# Editing a minibinder against a bacterial peptidyl-prolyl cis-trans isomerase

The target was a bacterial peptidyl-prolyl cis-trans isomerase.

Target sequence: MAITKETRILMHYTLKDGEGNLLETTYGGEPFFFLCGVGLFVPALEKELMNLFDGDRKIIVISSEEGYGHKDEKLILKIPRGQLPEGDIQIGYKLMRKSESGESEIYRVTGFLDDWVFLDANHPLAGKELHYEVEILHVEYTRAINLAYFNKQQTGKQKES

Starting binder: MSEKAKVLKKQLKSQIKRLENILKNYEENRNGESKEEAKAIFEWLVEKYLEVLAKLVKELEEEDPEEVEEILEEMEELIEKIKKYLNR

A model of the two together, with the target as the first chain:
């Protein structure tokens, strides 16, 4: 029986980046319910989930290309410290600057070297793999359920096979 | 309520729980050595998951608008908690 995009899935999962940092987990709480095809996960993950069945456990690695993309070096800047406000500027400090294209971007301080400060406006998950550990608890075929309901509502007199 | 609306509500409640899980995970791990990177990732995930939630609310509104009010009530406390973290 083929799994389709209208399949309902109940699962536990843990999401880590490629460095092992925990980003999200359903463990310790209720499993996650979703209907495939509505965009709750990146398309590459949903594709892998459509191949799984009740009781399956799998580690699914989503490349940065299929996840949130690669880092854009044009969004990484090096500026003199004197361009920053006085006081203690720490890693994670946010400021708005115009990019080379003229658009305003929010940059985050990522480091210091001598009199220079490094800034990064990339998406924080850019360049990262996504490591999903999934446990499929239940899979239901919504198409079959909808067809049974539809036949019952249309008439009770027209017999299905 | 139609079967589609029932499924949409169940998806919405799961997505709300997903956001609660992200907040809990962040609160439990925010004091580590990489706390600024963890905060940036947390903020982005919250924003992304809120975008998905908004799409699902719109779909439910199109299918059965009377059911949207219950979902919005469930979101209220969560949204206020999220606002606290997104502006830090």
């Amino acid at each position: 029986m083929a799994i389709t995009k209208e399949t309902r899935i109940l699962m536990h999962y843990t999401l880590k980046d490629g460095e092992g940092n925990l980003l999200e987990t359903t463990y310790g709480g209720e499993p996650f319910f979703f209907l495939c095809g509505v965009g709750l996960f990146v398309p590459a993950l949903e594709k892998e989930l459509m191949n799984l069945f009740d009781g399956d456990r799998k580690i699914i690695v989503i490349s940065s290309e299929e996840g949130y993309g690669h880092k854009d070096e044009k969004l990484i800047l090096k500026i003199p410290r004197g361009q920053l406000p006085e006081g203690d500027i720490q890693i994670g400090y946010k400021l708005m600057r115009k990019s080379e294209s003229g658009e305003s971007e929010i940059y985050r301080v990522t480091g210091f070297l001598d009199d220079w400060v490094f800034l990064d406006a990339n998406h924080p998950l850019a360049g990262k793999e996504l490591h999903y550990e999934v446990e499929i608890l239940h899979v239901e075929y919504t198409r079959a359920i909808n067809l049974a309901y539809f036949n019952k509502q249309q008439t009770g007199k027209q017999k299905e096979s | 309520m139609s079967e589609k609306a029932k499924v949409l509500k169940k998806q919405l409640k799961s997505q709300i729980k997903r956001l609660e899980n992200i907040l809990k995970n962040y609160e439990e791990n925010r004091n580590g050595e990489s706390k600024e990177e963890a905060k940036a990732i947390f903020e982005w995930l919250v924003e992304k998951y809120l975008e998905v939630l908004a799409k699902l609310v719109k779909e439910l509104e199109e299918e059965d608008p009377e059911e949207v009010e219950e979902i919005l009530e469930e979101m209220e406390e969560l949204i206020e908690k999220i606002k606290k973290y997104l502006n830090r």

None of these binders was made or tested, so every structure and binding effect below is a prediction.

## Trial 1: K24→M and E37→R

The predicted verdict on K24→M with E37→R was much weaker binding. Binder K24, in helix 1, had only grazed target G28, whereas E37, in helix 2, had formed a salt bridge with target K128. The variant could not be placed reliably. Putting a positive charge opposite that lysine was the likelier culprit, though neither edit was tried alone.

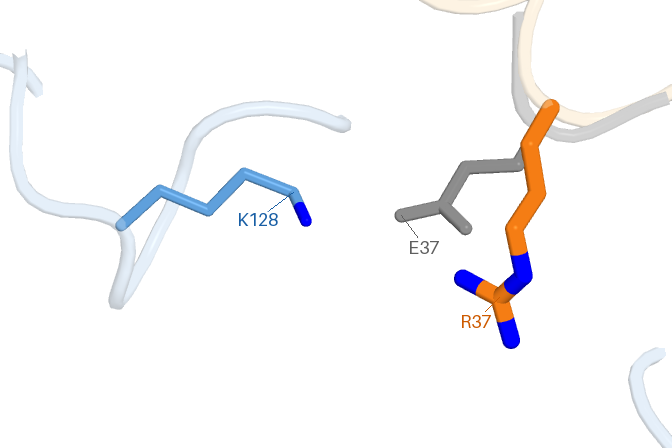
E37→R near target K128, with the variant laid onto the earlier pose, the old side chain gray, the new one orange and target residues blue. In every panel, a dashed line is a polar contact in that particular model; the text follows the consensus of the predictions, so the two can differ.

## Trial 2: A40→E and W44→Y

The thing to know about A40→E with W44→Y is that the pair greatly weakened the modelled interaction. In helix 2, A40 had rested against target R108, while W44 lay among target Y68, H123, P124 and L125 and hydrogen-bonded to H123. No dependable pose emerged. Tyrosine may have filled the tryptophan's site poorly, or glutamate may have been too large for the alanine's place.

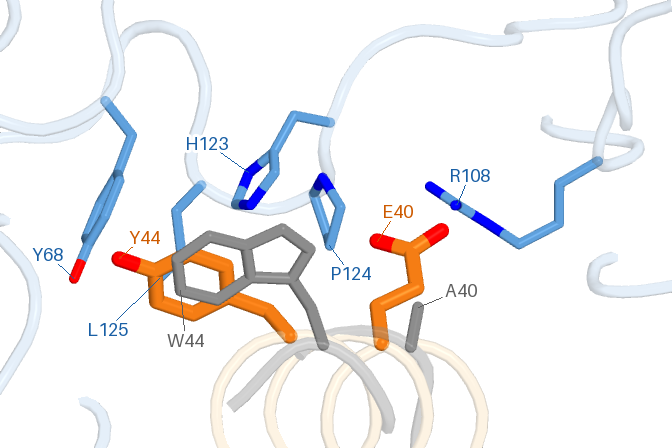
W44→Y and A40→E, laid onto the earlier pose, with target Y68, R108, H123, P124 and L125.

## Trial 3: E43→N

In the model, E43→N left the binder worse at binding. This helix 2 glutamate had formed a salt bridge with target K94; the shorter, neutral asparagine merely brushed target G92 and R108. The binder shifted, picking up hydrogen bonds elsewhere but losing the packing of V7 against target F33 and A40 against target R108. I infer that this basic patch preferred an acidic partner.

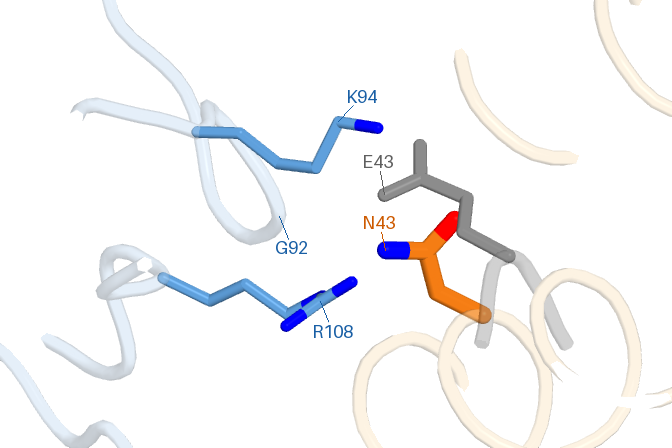
E43→N with target G92, K94 and R108.

## Trial 4: V7→S and L45→I

Swapping in V7→S and L45→I gave a far weaker predicted binder. V7 in helix 1 had leaned on target F33, and L45 in helix 2 had just reached target L23. The variant found no convincing placement. Serine gives up hydrophobic surface and β-branched isoleucine suits a helix less well than leucine, so either could have contributed.

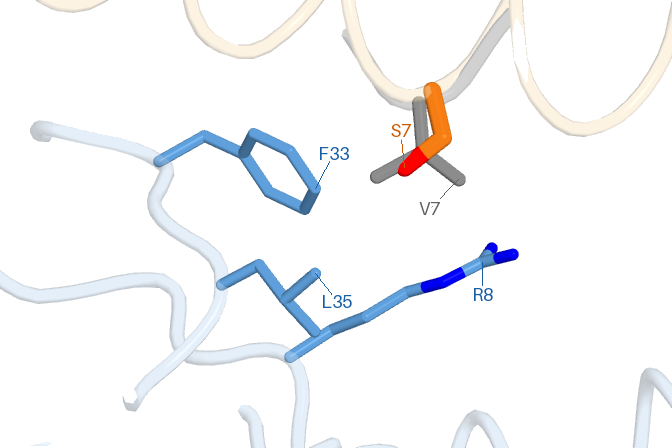
V7→S, laid onto the earlier pose, with target R8, F33 and L35.

## Trial 5: A40→T and I41→F

The computed interaction suffered badly with A40→T and I41→F. Beside binder A40 and its contact with target R108, I41 had fitted against target L23, P124 and L125. The variant's pose was too uncertain to read. Both replacements were bulkier, which suggested crowding on this face of helix 2.

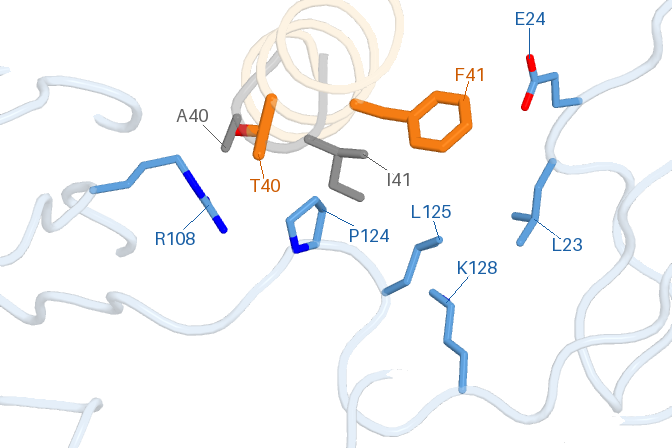
I41→F and A40→T with target L23, E24, R108, P124, L125 and K128.

## Trial 6: I22→M and Y49→W

Once the binder acquired I22→M and Y49→W, the complex was expected to be much less stable. I22 in helix 1 and Y49 in helix 2 had both lain against target E24, the tyrosine also hydrogen-bonding to it. The model settled on no trustworthy pose. Tryptophan may have been too large here, but its effect could not be separated from the methionine's.

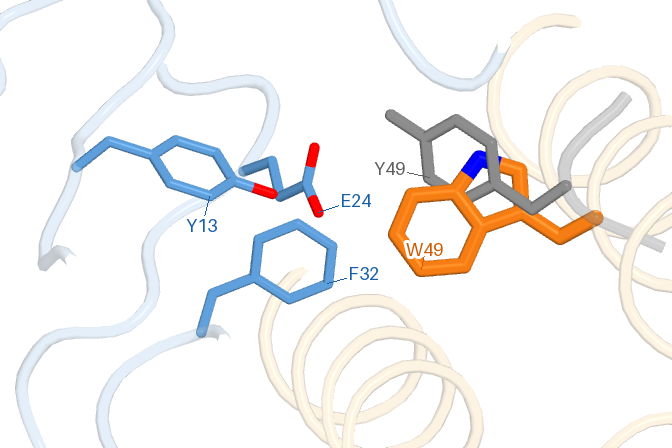
Y49→W with target Y13, E24 and F32.

## Trial 7: K24→E and A40→P

For K24→E with A40→P, the predicted verdict was a large loss of binding. The binder's new glutamate made no lasting contact, while P40 touched target P124 as well as R108. The pose moved, and binder E3 lost its salt bridge to target R8. Proline lacks the backbone NH that a helix needs, so distortion of helix 2 was a plausible cause, though it was not isolated.

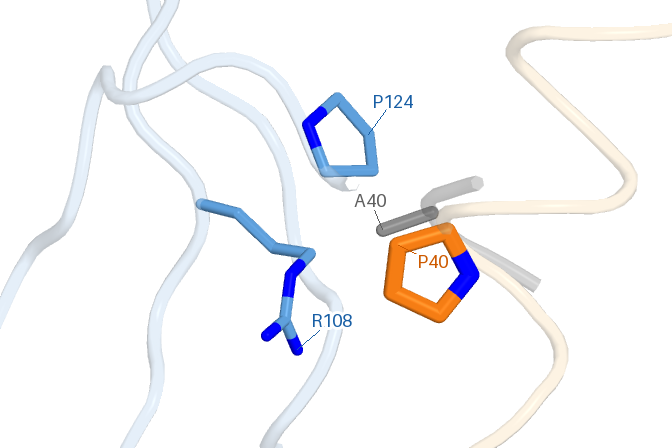
A40→P with target R108 and P124.

## Trial 8: Y49→H and K55→M

The main point about Y49→H with K55→M is that they greatly strengthened the predicted interaction, and the variant became the current lead. Both sat in helix 2. H49 gave up the tyrosine's contacts with target E24 and settled against target F32 and L40. M55 reached target F150, where the lysine had held nothing steadily.

The binder also shifted: V7 moved from target F33 to R8, and K4 met target I145 and the N146 backbone. The smaller ring may have allowed a better seating, and methionine suits an aromatic neighbor, but the credit belonged to the pair.

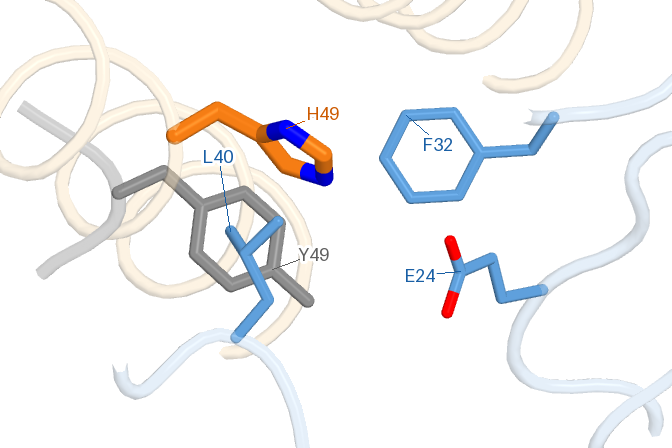
Y49→H with target E24, F32 and L40.

## Trial 9: E43→F and K58→E

In the model, E43→F with K58→E left the binder far worse at binding than the current lead. By now E43 formed salt bridges with both target K94 and R108; phenylalanine only lay against K94. Further along helix 2, K58 had hydrogen-bonded to and rested against target Y149, which glutamate failed to hold. Binder M55 also lost target F150. The result again fitted a need for an acid at position 43, although K58→E may have shared the blame.

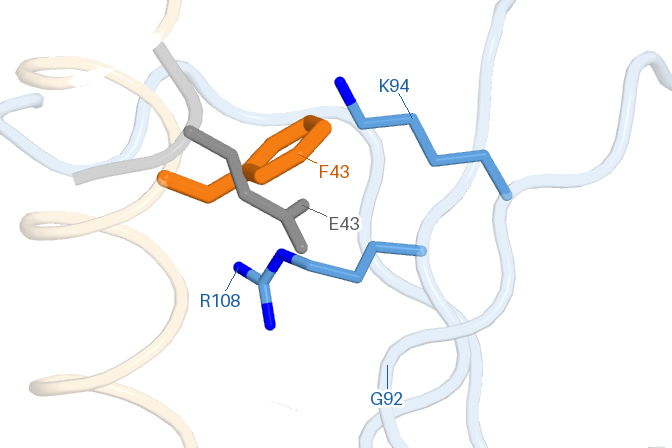
E43→F with target G92, K94 and R108.

## Trial 10: Q15→H

Swapping in Q15→H produced a stronger predicted binder, which replaced the current lead and kept H49 and M55. This helix 1 position touched target F32 and L40 both before and after, so the contacts did not fully explain the gain; a flat ring may simply have fitted that hydrophobic surface better. Nearby, binder K10 gained a salt bridge to target E140 and Q11 a hydrogen bond to target R8, while K4 and L8 lost contacts around target I145 and N146.

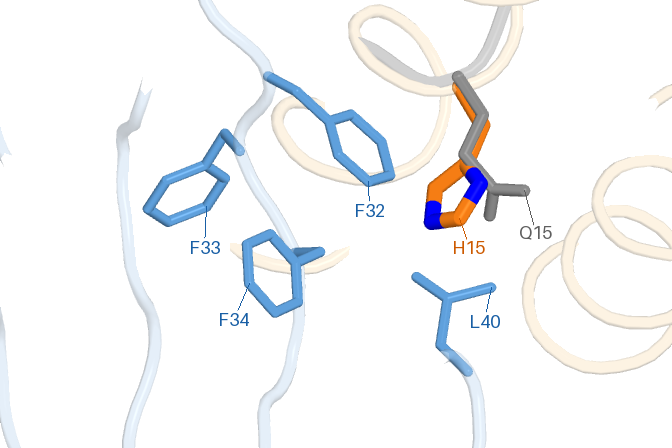
Q15→H with target F32, F33, F34 and L40.

## Trial 11: E36→R

The computed interaction was essentially unaffected by E36→R, and the edit was not kept. In helix 2, E36 had touched target I91 and formed a salt bridge with target R108. Arginine retained I91 and reached target T110, hydrogen-bonding to its backbone, while binder E43 lost its bridge to target K94. Gains and losses apparently cancelled.

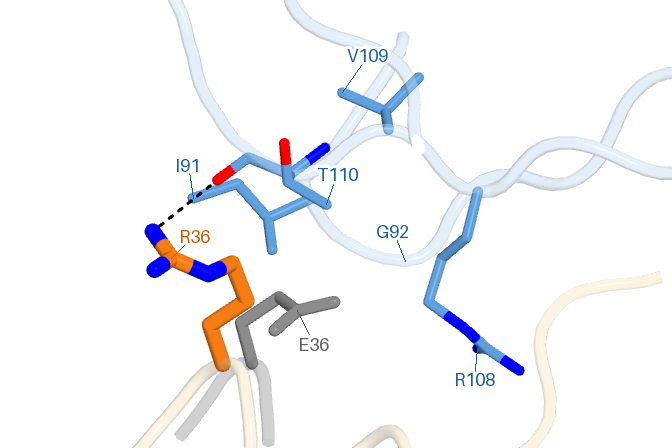
E36→R with target I91, G92, R108, V109 and T110.

## Trial 12: K4→S and E63→R

With K4→S and E63→R, the complex was expected to be about as stable as before, so the current lead stood. Neither K4 in helix 1 nor E63 in helix 2 had a persistent target contact in that lead. S4 now touched target I145 and R63 hydrogen-bonded to its backbone, but these contacts seemed too peripheral to matter.

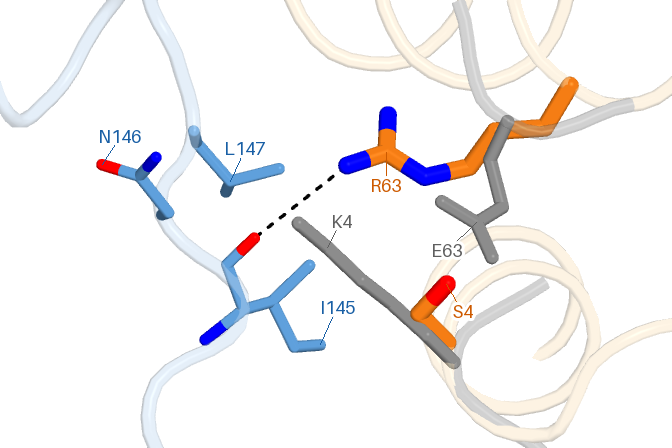
K4→S and E63→R with target I145, N146 and L147.

## Trial 13: R18→S

The predicted verdict on R18→S was weaker binding. From helix 1, the arginine had formed a salt bridge with target E24, hydrogen-bonded to the target T25 backbone and lain against target T26 and F32. Serine kept only F32, presumably lacking the reach and charge for the rest.

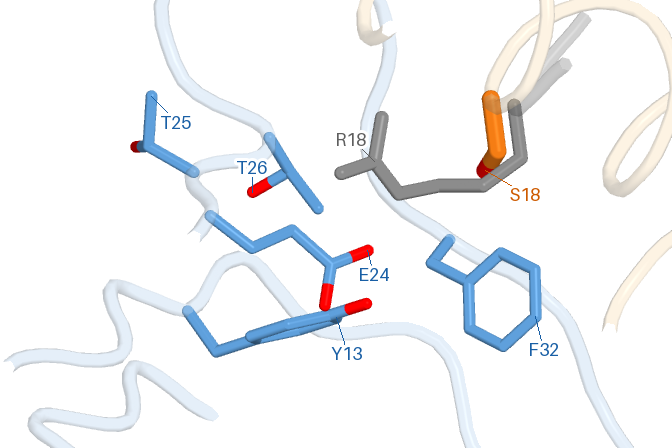
R18→S with target Y13, E24, T25, T26 and F32.

## Trial 14: K48→L

What mattered about K48→L was that it sharply weakened the modelled interaction. This helix 2 lysine had rested against target L40 and hydrogen-bonded to its backbone. Leucine touched target L40 and F41 but could not make that bond. The pose shifted, and binder K10 lost target F33 and E140. The lysine's amino group had probably helped fix the binder's position in a way that extra hydrophobic contact could not.

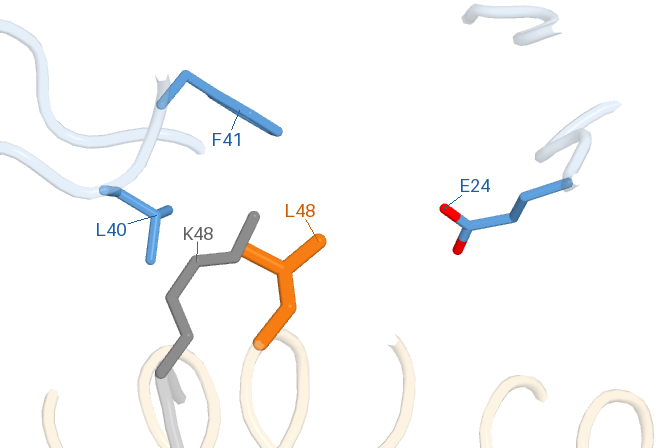
K48→L with target E24, L40 and F41.

## Trial 15: M1→N

In the model, M1→N left the binder no better or worse at binding, and it was not carried forward. Neither residue, in the loop at the binder's N-terminus, made steady contact with the target.

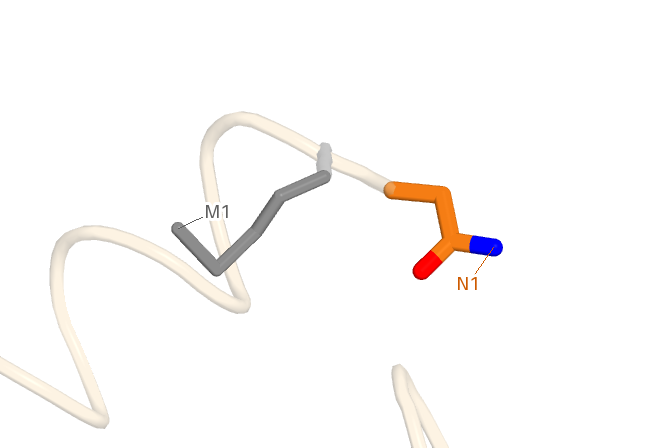
M1→N, with the old binder laid onto the new pose and no target residue close enough to draw.

## The overall best design

The best design came from trial 10 and carried Q15→H, Y49→H and K55→M. It was predicted to bind far better than the starting binder, with a confidently modelled interface.

Final binder: MSEKAKVLKKQLKSHIKRLENILKNYEENRNGESKEEAKAIFEWLVEKHLEVLAMLVKELEEEDPEEVEEILEEMEELIEKIKKYLNR

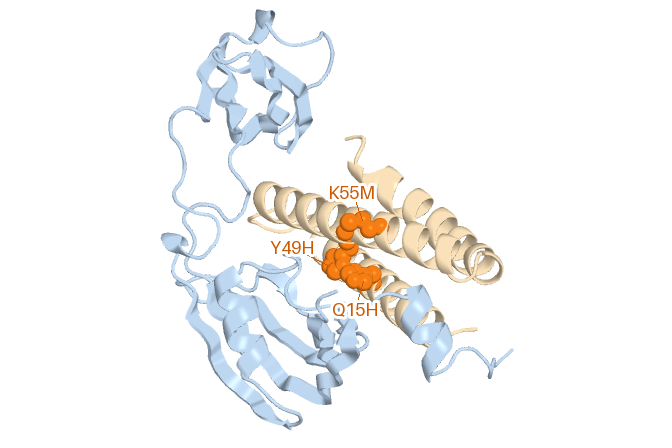
The final complex, with the target pale blue, the binder pale orange and the side chains that differ from the start as orange spheres.

## What the predictions favor

The predictions favored compact rings at binder positions 15 and 49, against the hydrophobic surface around target F32. H15 helped on its own. H49 arrived with M55, whose contact with target F150 did not persist in the final model.

Single edits supported a long, basic R18 facing target E24, an acidic E43 facing target K94 and R108, and the hydrogen-bonding K48 at the target L40 backbone. Binder K10, Q11 and S14 also held the target around F33.

Paired edits argued more tentatively for a large aromatic W44 against target Y68 and H123 to L125, an aliphatic I41 beside it, a small A40, a hydrophobic V7 and an acidic E37 opposite target K128. Binder positions 1, 4, 36 and 63 tolerated the changes tried.

On these predictions, a binder should avoid proline or added bulk around positions 40 and 41, a positive charge facing target K128, and the loss of the charged side chains at 18, 43 and 48, even in exchange for more hydrophobic contact.